Biochemist: The target is a bacterial acylphosphatase: MKAIRLTISGRVQNVGYRRWFENQANKLGVKGYVKNLDTGDVEALVIGEETTLNILIEHGYIGPLRAEVQNIQQKEIVQFIEYTDFKMLR

The starting binder is a nanobody: EVQLVESGGGLVQPGGSLTLSCAASGFTIDDSALAWYRQAPGKKRELVAFIKSETIANYMDSVKGRFTISRDNAKNSVYLQMNSLRAEDTAVYYCAAFDEDGNPRSWGQGTLVTVSS

The predicted pose of the binder on its target:
């Protein structure tokens, strides 16, 4: 199990990206959250098997049609975090 | 009714080129994102390239500079130009289409590309 914090930049707010990301994460069994940042970026915490997380991150560049992802910055998190589901946050 | 049909796969030597085509029917591609995926034997399907408009396209790192995705809305088709092919590019290549919300519309049945001496 691995935990990664993603910072997703580009045209990613108000284009349905968080809802799309939540759906993808749930289909893959990934735990954590996705939320908008005041900077205009989207932040996600993704917890799961490394290969599954790599798949989710790869798809994260696509997103819904109106999204335009420029970059997904990754930071591995080594602290214990317990999540039972994946949720879109306000 | 909604269908994607890939073609253009085949056997090619390393360093060679192929053009894959994907024809859509039952919907127009104008409002879709289109992608090429590939699946090598014993591996999970992986994203190769996607295109959202004539100016918005992205590629996996290992194919950047070698592959070009393009679309022709008038022919309702998407293409993958593959140059400088390598043995590791051997796979079944699948076309996929996604609606405005990012949900899959359809997947093709795949076209086999074999890169071998």
């Amino acid at each position: 199990m691995k935990a990664i914090r993603l910072t997703i930049s580009g045209r990613v707010q108000n284009v349905g990206y968080r809802r799309w990301f939540e759906n993808q994460a749930n289909k893959l069994g990934v735990k954590g959250y996705v939320k908008n940042l005041d900077t205009g970026d989207v932040e996600a915490l993704v917890i799961g098997e490394e290969t599954t997380l790599n798949i989710l991150i790869e798809h994260g560049y696509i997103g819904p049609l109106r999204a335009e992802v420029q970059n997904i910055q990754q930071k591995e998190i080594v602290q214990f975090i317990e999540y039972t589901d994946f949720k879109m946050l306000r | 009714e909604v269908q994607l049909v890939e073609s253009g796969g085949g056997l090619v030597q390393p360093g060679g080129s192929l053009t894959l085509s994907c024809a859509a029917s039952g919907f127009t591609i104008d409002d879709s994102a289109l992608a090429w995926y590939r699946q090598a034997p014993g591996k999970k399907r992986e994203l190769v390239a996607f295109i959202k408009s004539e100016t918005i396209a992205n590629y996996m790192d290992s194919v950047k500079g070698r592959f070009t995705i393009s679309r022709d809305n008038a022919k309702n088709s998407v293409y993958l130009q593959m140059n400088s092919l390598r043995a590791e590019d051997t796979a079944v290549y699948y076309c996929a289409a996604f609606d405005e919300d990012g949900n899959p519309r359809s997947w093709g049945q795949g076209t086999l590309v074999t890169v071998s001496s």

How does it sit on the target?

Structural biologist: Every structure and outcome here is a computed prediction, not a laboratory measurement. Numbering runs sequentially along each chain, without an antibody scheme. The nanobody covers a target helix and the loop after it. Its framework residue Tyr37 rests on target His59, and Leu47 on target Glu58 and Ile62, while its Glu46 lies near the like charge of Glu58.

In the binding loop CDR2, Phe50 lies against target Tyr61 and Ile62, Lys52 reaches the target loop, and Ile56 meets target Glu68. In CDR3, the backbones of Glu100 and Gly102 hydrogen-bond to target Leu65 and Trp20, respectively. Each trial is compared with the best design so far, the parent.

Biochemist: What comes of leucine in place of Phe50, together with valine in place of Glu100?

Structural biologist: Phe50 covers target Tyr61 and Ile62, and Glu100 rests against target Leu65. Predicted affinity is about unchanged, so the parent stays. Leu50 only grazes its partners, while Val100 keeps the packing and the backbone bond. The binder loses some contacts elsewhere, but its Phe98 reaches target Ile62 and its Asn58 bonds to the backbone of target Val69, so gains may offset losses.

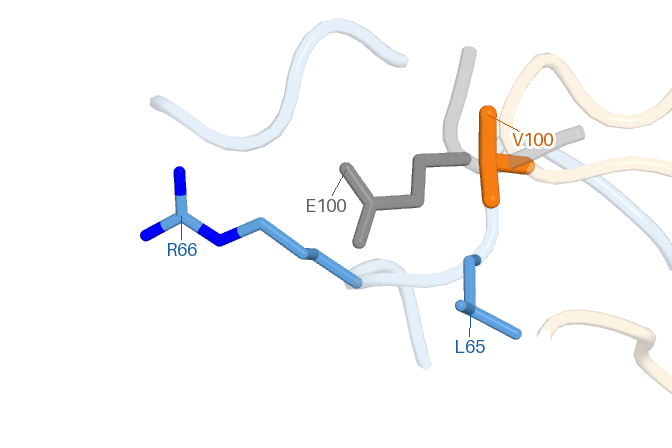
Valine in place of Glu100 near target Leu65 and Arg66, with the old side chain gray, the new one orange and target residues blue. Dashes in these pictures mark polar contacts in a single prediction; the text goes by what most predictions agree on, which may be fewer bonds.

Biochemist: What about valine in place of Lys52?

Structural biologist: The lysine hydrogen-bonds to the target backbone at Ile62, Pro64 and Ala67, and leans on Ile62 and Leu65. The variant is predicted to bind worse, and has no reliable placement. Lysine's ammonium group can donate to several carbonyl oxygens at once, and valine probably suffers for lacking both donor and reach.

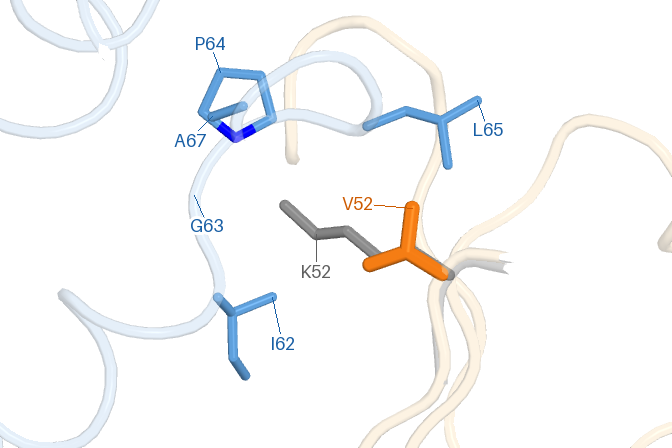
Valine in place of Lys52, overlaid on the parent's pose, with target Ile62, Pro64 and Ala67.

Biochemist: And glycine in place of Phe50?

Structural biologist: That removes the ring lying on target Tyr61 and Ile62. Predicted affinity decreases, and the binding position becomes uncertain. Since leucine was tolerated in the earlier pair, this spot may need hydrophobic bulk more than a ring specifically.

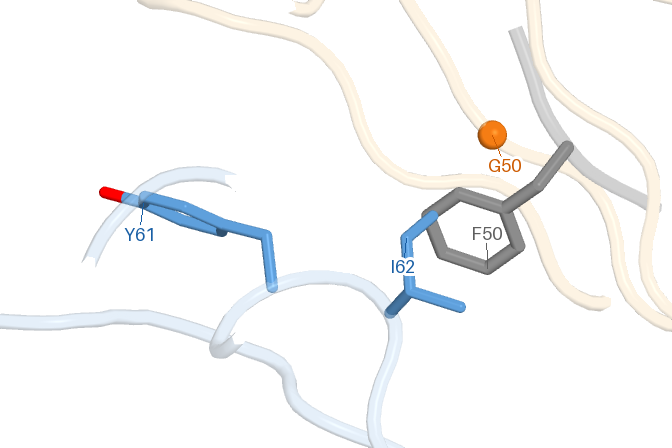
Glycine in place of Phe50, beside target Tyr61 and Ile62.

Biochemist: How about isoleucine in place of Ala33, with arginine in place of Asn58?

Structural biologist: Ala33, in CDR1, only brushes target Leu65, and Asn58, in CDR2, hardly reaches target Tyr61. This design is predicted to bind far better and becomes the parent. Ile33 nestles against target Ile62, Pro64 and Leu65, and Arg58 lies against Tyr61, though the binder's Lys52 stops packing against Ile62. Both larger side chains plausibly fill empty space, but this trial cannot divide the credit.

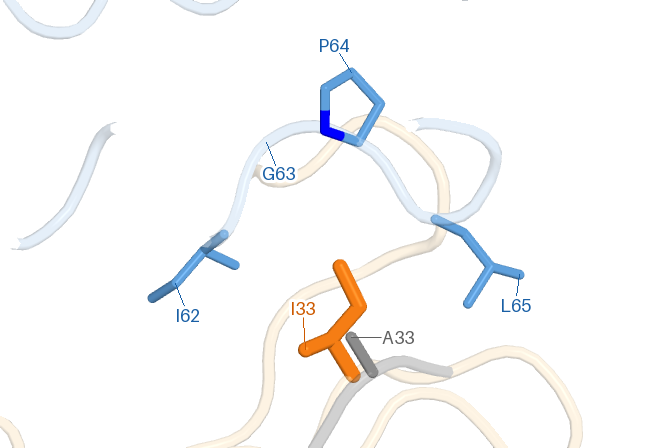
Isoleucine in place of Ala33, with target Ile62, Pro64 and Leu65.

Biochemist: On that parent, what does isoleucine in place of Lys52 do?

Structural biologist: Lys52 still makes its three bonds to the target backbone and touches Leu65. The predicted effect is strongly negative, with no dependable pose. A hydrocarbon side chain presumably leaves those backbone oxygens without a partner.

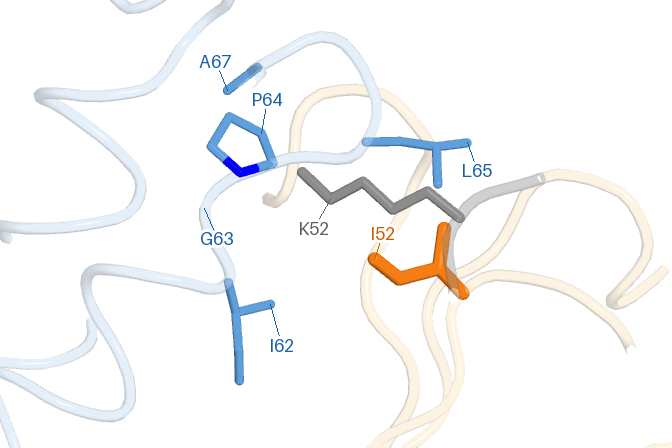
Isoleucine in place of Lys52, near target Ile62, Pro64 and Ala67.

Biochemist: What happens with threonine in place of Gly102?

Structural biologist: This CDR3 glycine bonds through its backbone to target Trp20. The mutation is predicted to be harmful. Threonine rests against Trp20 but loses the bond, and the binder's Tyr37 comes off target His59. Glycine's small size or flexibility may allow an approach that a branched residue hinders.

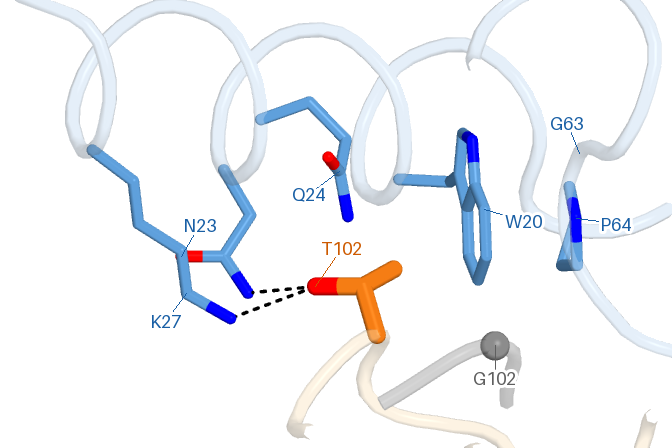
Threonine in place of Gly102, with target Trp20, Asn23 and Gln24.

Biochemist: And valine in place of Lys52, now that the parent carries Ile33 and Arg58?

Structural biologist: The lysine being replaced ties together target Ile62, Pro64 and Ala67. Predicted affinity decreases sharply, and no trustworthy pose emerges. The added packing nearby apparently cannot substitute for those hydrogen bonds.

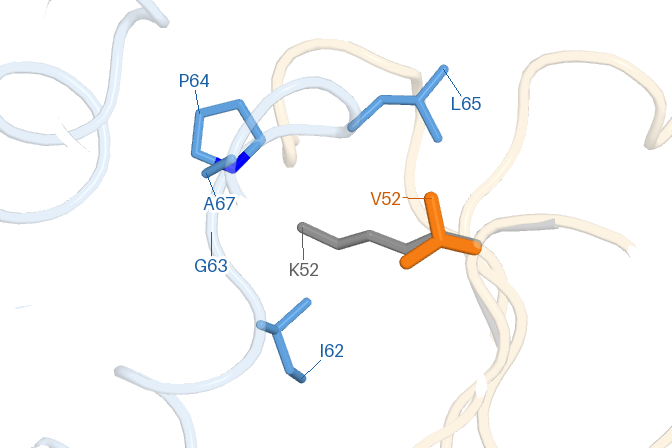
Valine in place of Lys52, superimposed on the parent's pose, with target Ile62, Pro64 and Ala67.

Biochemist: What about glutamine in place of Ile33, plus glutamate in place of Arg58?

Structural biologist: Ile33 contacts target Ile62, Pro64 and Leu65, and Arg58 contacts target Tyr61. The pair is predicted to bind far worse and cannot be placed with confidence. A polar amide may suit that hydrophobic patch poorly, and the charge reversal may also cost something, but their effects are not separated.

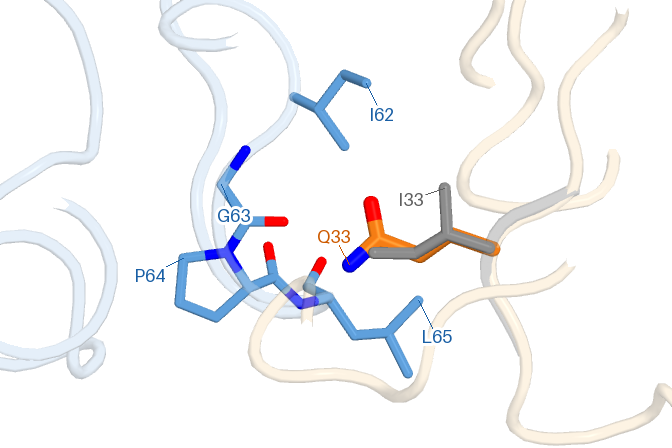
Glutamine in place of Ile33, laid onto the parent's pose, with target Ile62, Pro64 and Leu65.

Biochemist: How does threonine in place of Arg58 fare?

Structural biologist: Arg58's partner is target Tyr61, and the predicted effect of replacing it is negative. Threonine makes no consistent target contact, probably because it is too short. That suggests arginine contributes in its own right.

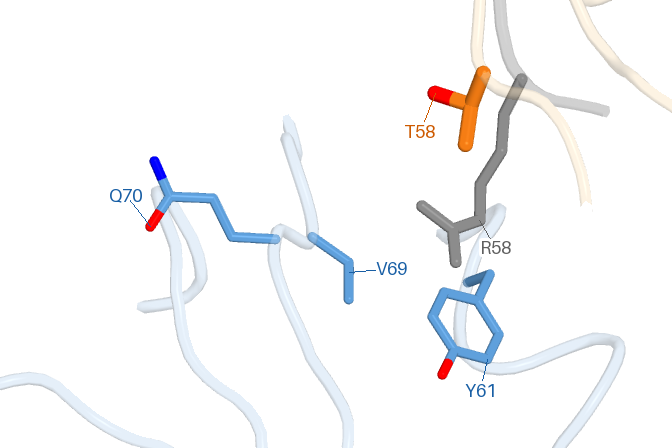
Threonine in place of Arg58, near target Tyr61, Val69 and Gln70.

Biochemist: And valine in place of Ile33?

Structural biologist: Isoleucine spans target Ile62, Pro64 and Leu65. With one carbon fewer, predicted affinity decreases. Valine keeps only Leu65, and the binder also loses Tyr37's packing on target His59 and Gly102's bond to target Trp20. Isoleucine's extra reach seems necessary to cover the patch.

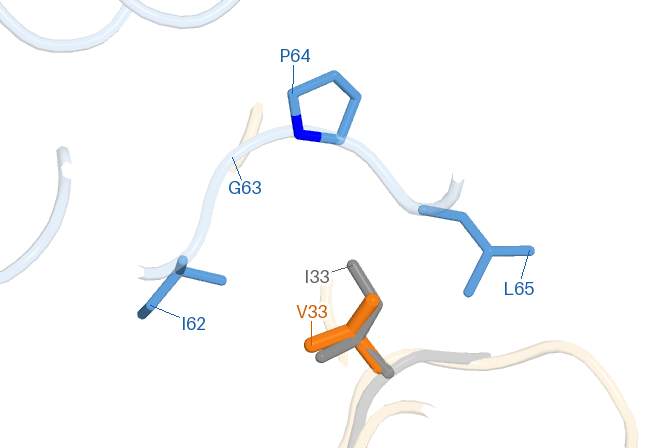
Valine in place of Ile33, beside target Ile62, Pro64 and Leu65.

Biochemist: What comes of leucine in place of Ser32, with alanine in place of Ile33?

Structural biologist: Ser32, in CDR1, skims target Leu65, while Ile33 covers that residue along with Ile62 and Pro64. The combination is predicted to be harmful. Both new residues make only glancing contact. CDR3 gains contacts with target Trp20, Asn23 and Gln24, while the framework loses contacts with target Glu58 and His59. Bulk next door apparently does not replace bulk at position 33.

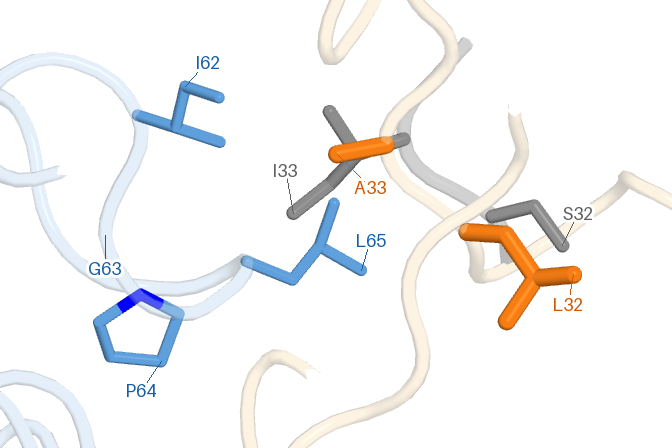
Alanine in place of Ile33 and leucine in place of Ser32, with target Ile62, Pro64 and Leu65.

Biochemist: What does threonine in place of Lys52 do?

Structural biologist: It puts a small polar residue where lysine bonds to three target backbone groups. The variant is predicted to bind much worse, and its pose is unresolved. Threonine can donate a hydrogen bond, so polarity alone seems insufficient without lysine's length and charged tip.

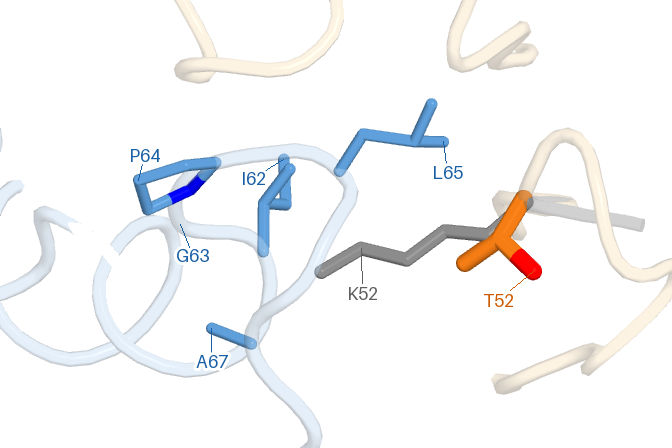
Threonine in place of Lys52, overlaid on the parent's pose, with target Ile62, Pro64 and Ala67.

Biochemist: How about tyrosine in place of Arg58?

Structural biologist: Arginine lies against target Tyr61. Predicted affinity decreases with the swap, although the new tyrosine rests on Tyr61 too. The contacts do not explain the difference; arginine's charge or flexibility may matter.

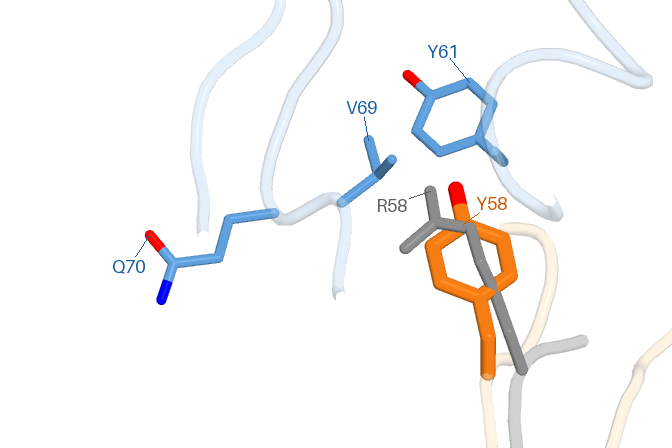
Tyrosine in place of Arg58, with target Tyr61, Val69 and Gln70.

Biochemist: And histidine in place of Ile56?

Structural biologist: In this parent, that CDR2 isoleucine only grazes target Glu68. The mutation is predicted to be helpful and is carried forward. Histidine packs against Glu68, while the binder's Leu47 gains contact with target His59 and loses its backbone bond to target Glu58. A polar ring is plausibly a better neighbor for a carboxylate than a hydrocarbon is.

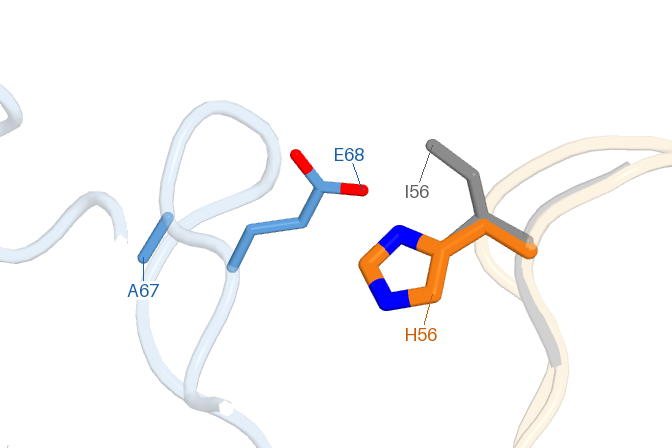
Histidine in place of Ile56, beside target Ala67 and Glu68.

Biochemist: What happens with isoleucine in place of Pro104?

Structural biologist: This CDR3 proline has only marginal contact with target Lys27. Predicted affinity increases, making this the new parent. Yet Ile104 has no steady partner on the target, and the binder's Leu47 slips off target His59. The contacts do not account for the gain, though removing proline's backbone constraint might let CDR3 settle differently.

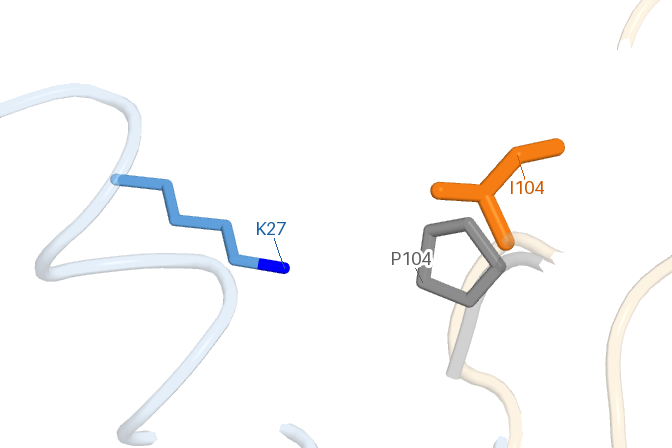
Isoleucine in place of Pro104, near target Lys27.

Biochemist: What about methionine in place of Phe50, with isoleucine in place of Arg58?

Structural biologist: Both original residues touch target Tyr61, and Phe50 also covers target Ile62. The predicted effect is strongly negative, leaving no credible pose. Disturbing both partners of Tyr61 may undermine that part of the interface, but neither mutation can be blamed alone.

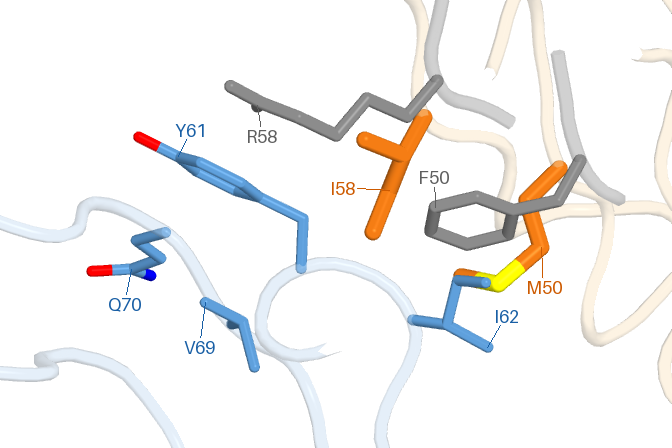
Methionine in place of Phe50 and isoleucine in place of Arg58, with target Tyr61 and Ile62.

Biochemist: How does leucine in place of Glu100 fare?

Structural biologist: Glu100 rests on target Leu65, and their backbones share a hydrogen bond. The variant is predicted to bind far worse, even though leucine keeps both interactions. The binder's Tyr37 loses its hydrogen bond and packing with target His59, while its Arg58 gains bonds to the target backbone at Val69 and Gln70, and its Leu47 regains the bond to target Glu58. The binder may shift unfavorably, but the cause is unclear. Valine was tolerated here in an earlier pair, so lost charge alone is a doubtful explanation.

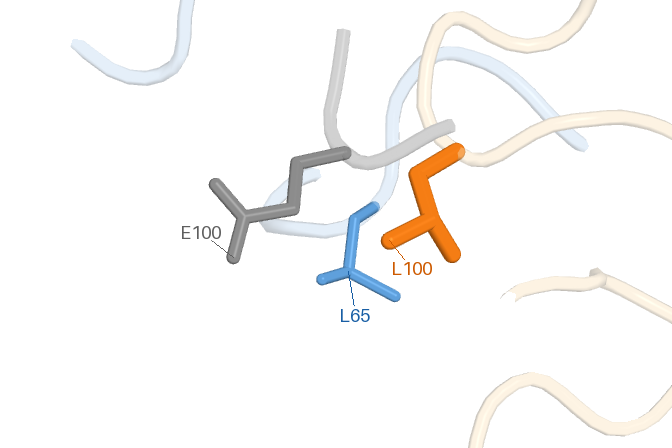
Leucine in place of Glu100, beside target Leu65.

Biochemist: And leucine in place of Ile33?

Structural biologist: That exchanges isomers at the contact with target Ile62, Pro64 and Leu65. Predicted affinity decreases steeply. Leucine holds only Ile62, and although the binder's Phe98 joins it there, framework packing on target Glu58 and His59 is lost. With size unchanged, the position of the branch probably decides the fit.

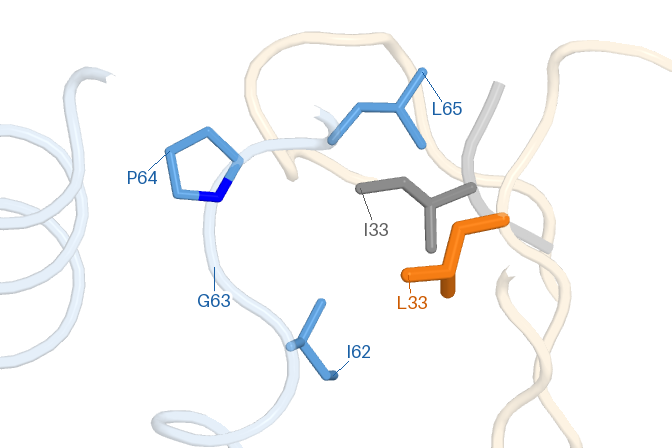
Leucine in place of Ile33, with target Ile62, Pro64 and Leu65.

Biochemist: What if tyrosine in place of Asp31 accompanies leucine in place of Ile33?

Structural biologist: Asp31, in CDR1, just brushes target Leu65, at the edge of the patch Ile33 covers. The pair is predicted to be very harmful. Tyr31 remains peripheral, Leu33 again reaches only target Ile62, and the binder's Lys52 loses its packing on Leu65. The tyrosine does not appear to compensate for leucine's poorer fit.

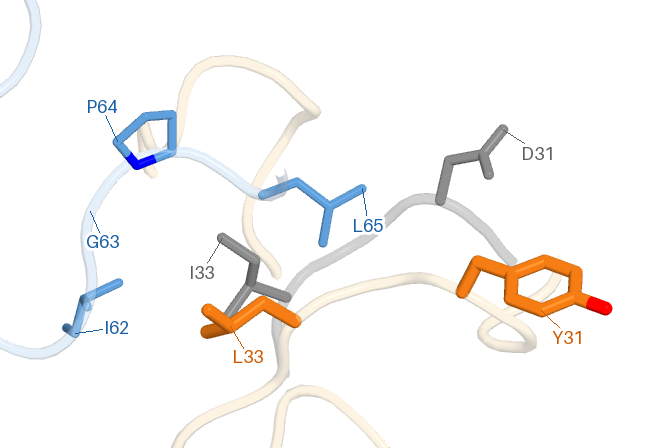
Leucine in place of Ile33 and tyrosine in place of Asp31, with target Ile62, Pro64 and Leu65.

Biochemist: Which design comes out best overall?

Structural biologist: The one carrying Ile33, His56, Arg58 and Ile104. It is predicted to bind far better than the starting design, with a confidently modelled interface.

Its sequence is: EVQLVESGGGLVQPGGSLTLSCAASGFTIDDSILAWYRQAPGKKRELVAFIKSETHARYMDSVKGRFTISRDNAKNSVYLQMNSLRAEDTAVYYCAAFDEDGNIRSWGQGTLVTVSS

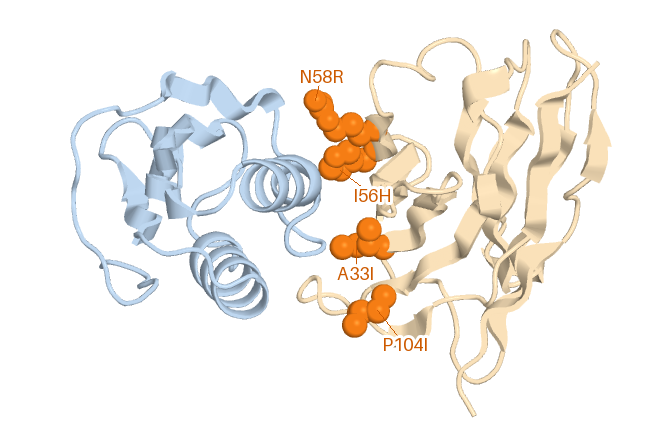
The whole final complex, with the target pale blue, the binder pale orange and side chains that differ from the start as orange spheres.

Biochemist: So what does this target want from a binder?

Structural biologist: The predictions favor a close fit to the target's helix end and loop, from Tyr61 to Glu68. On the binder, that means lysine at 52 to bond with the exposed backbone, isoleucine at 33 to span the hydrophobic patch, and a bulky hydrophobe such as phenylalanine at 50. They also favor arginine at 58 against target Tyr61, histidine at 56 beside target Glu68, and glycine at 102 near target Trp20. Isoleucine at 104 is preferred to proline for less obvious reasons.

They argue against short, uncharged residues at 52, smaller or differently branched ones at 33, removing the side chain at 50, and leucine at 100. Several poorer variants also lose the contact between binder Tyr37 and target His59, so it seems worth preserving. Hydrophobicity alone does not secure predicted affinity here; reach, shape and hydrogen bonding all appear to count.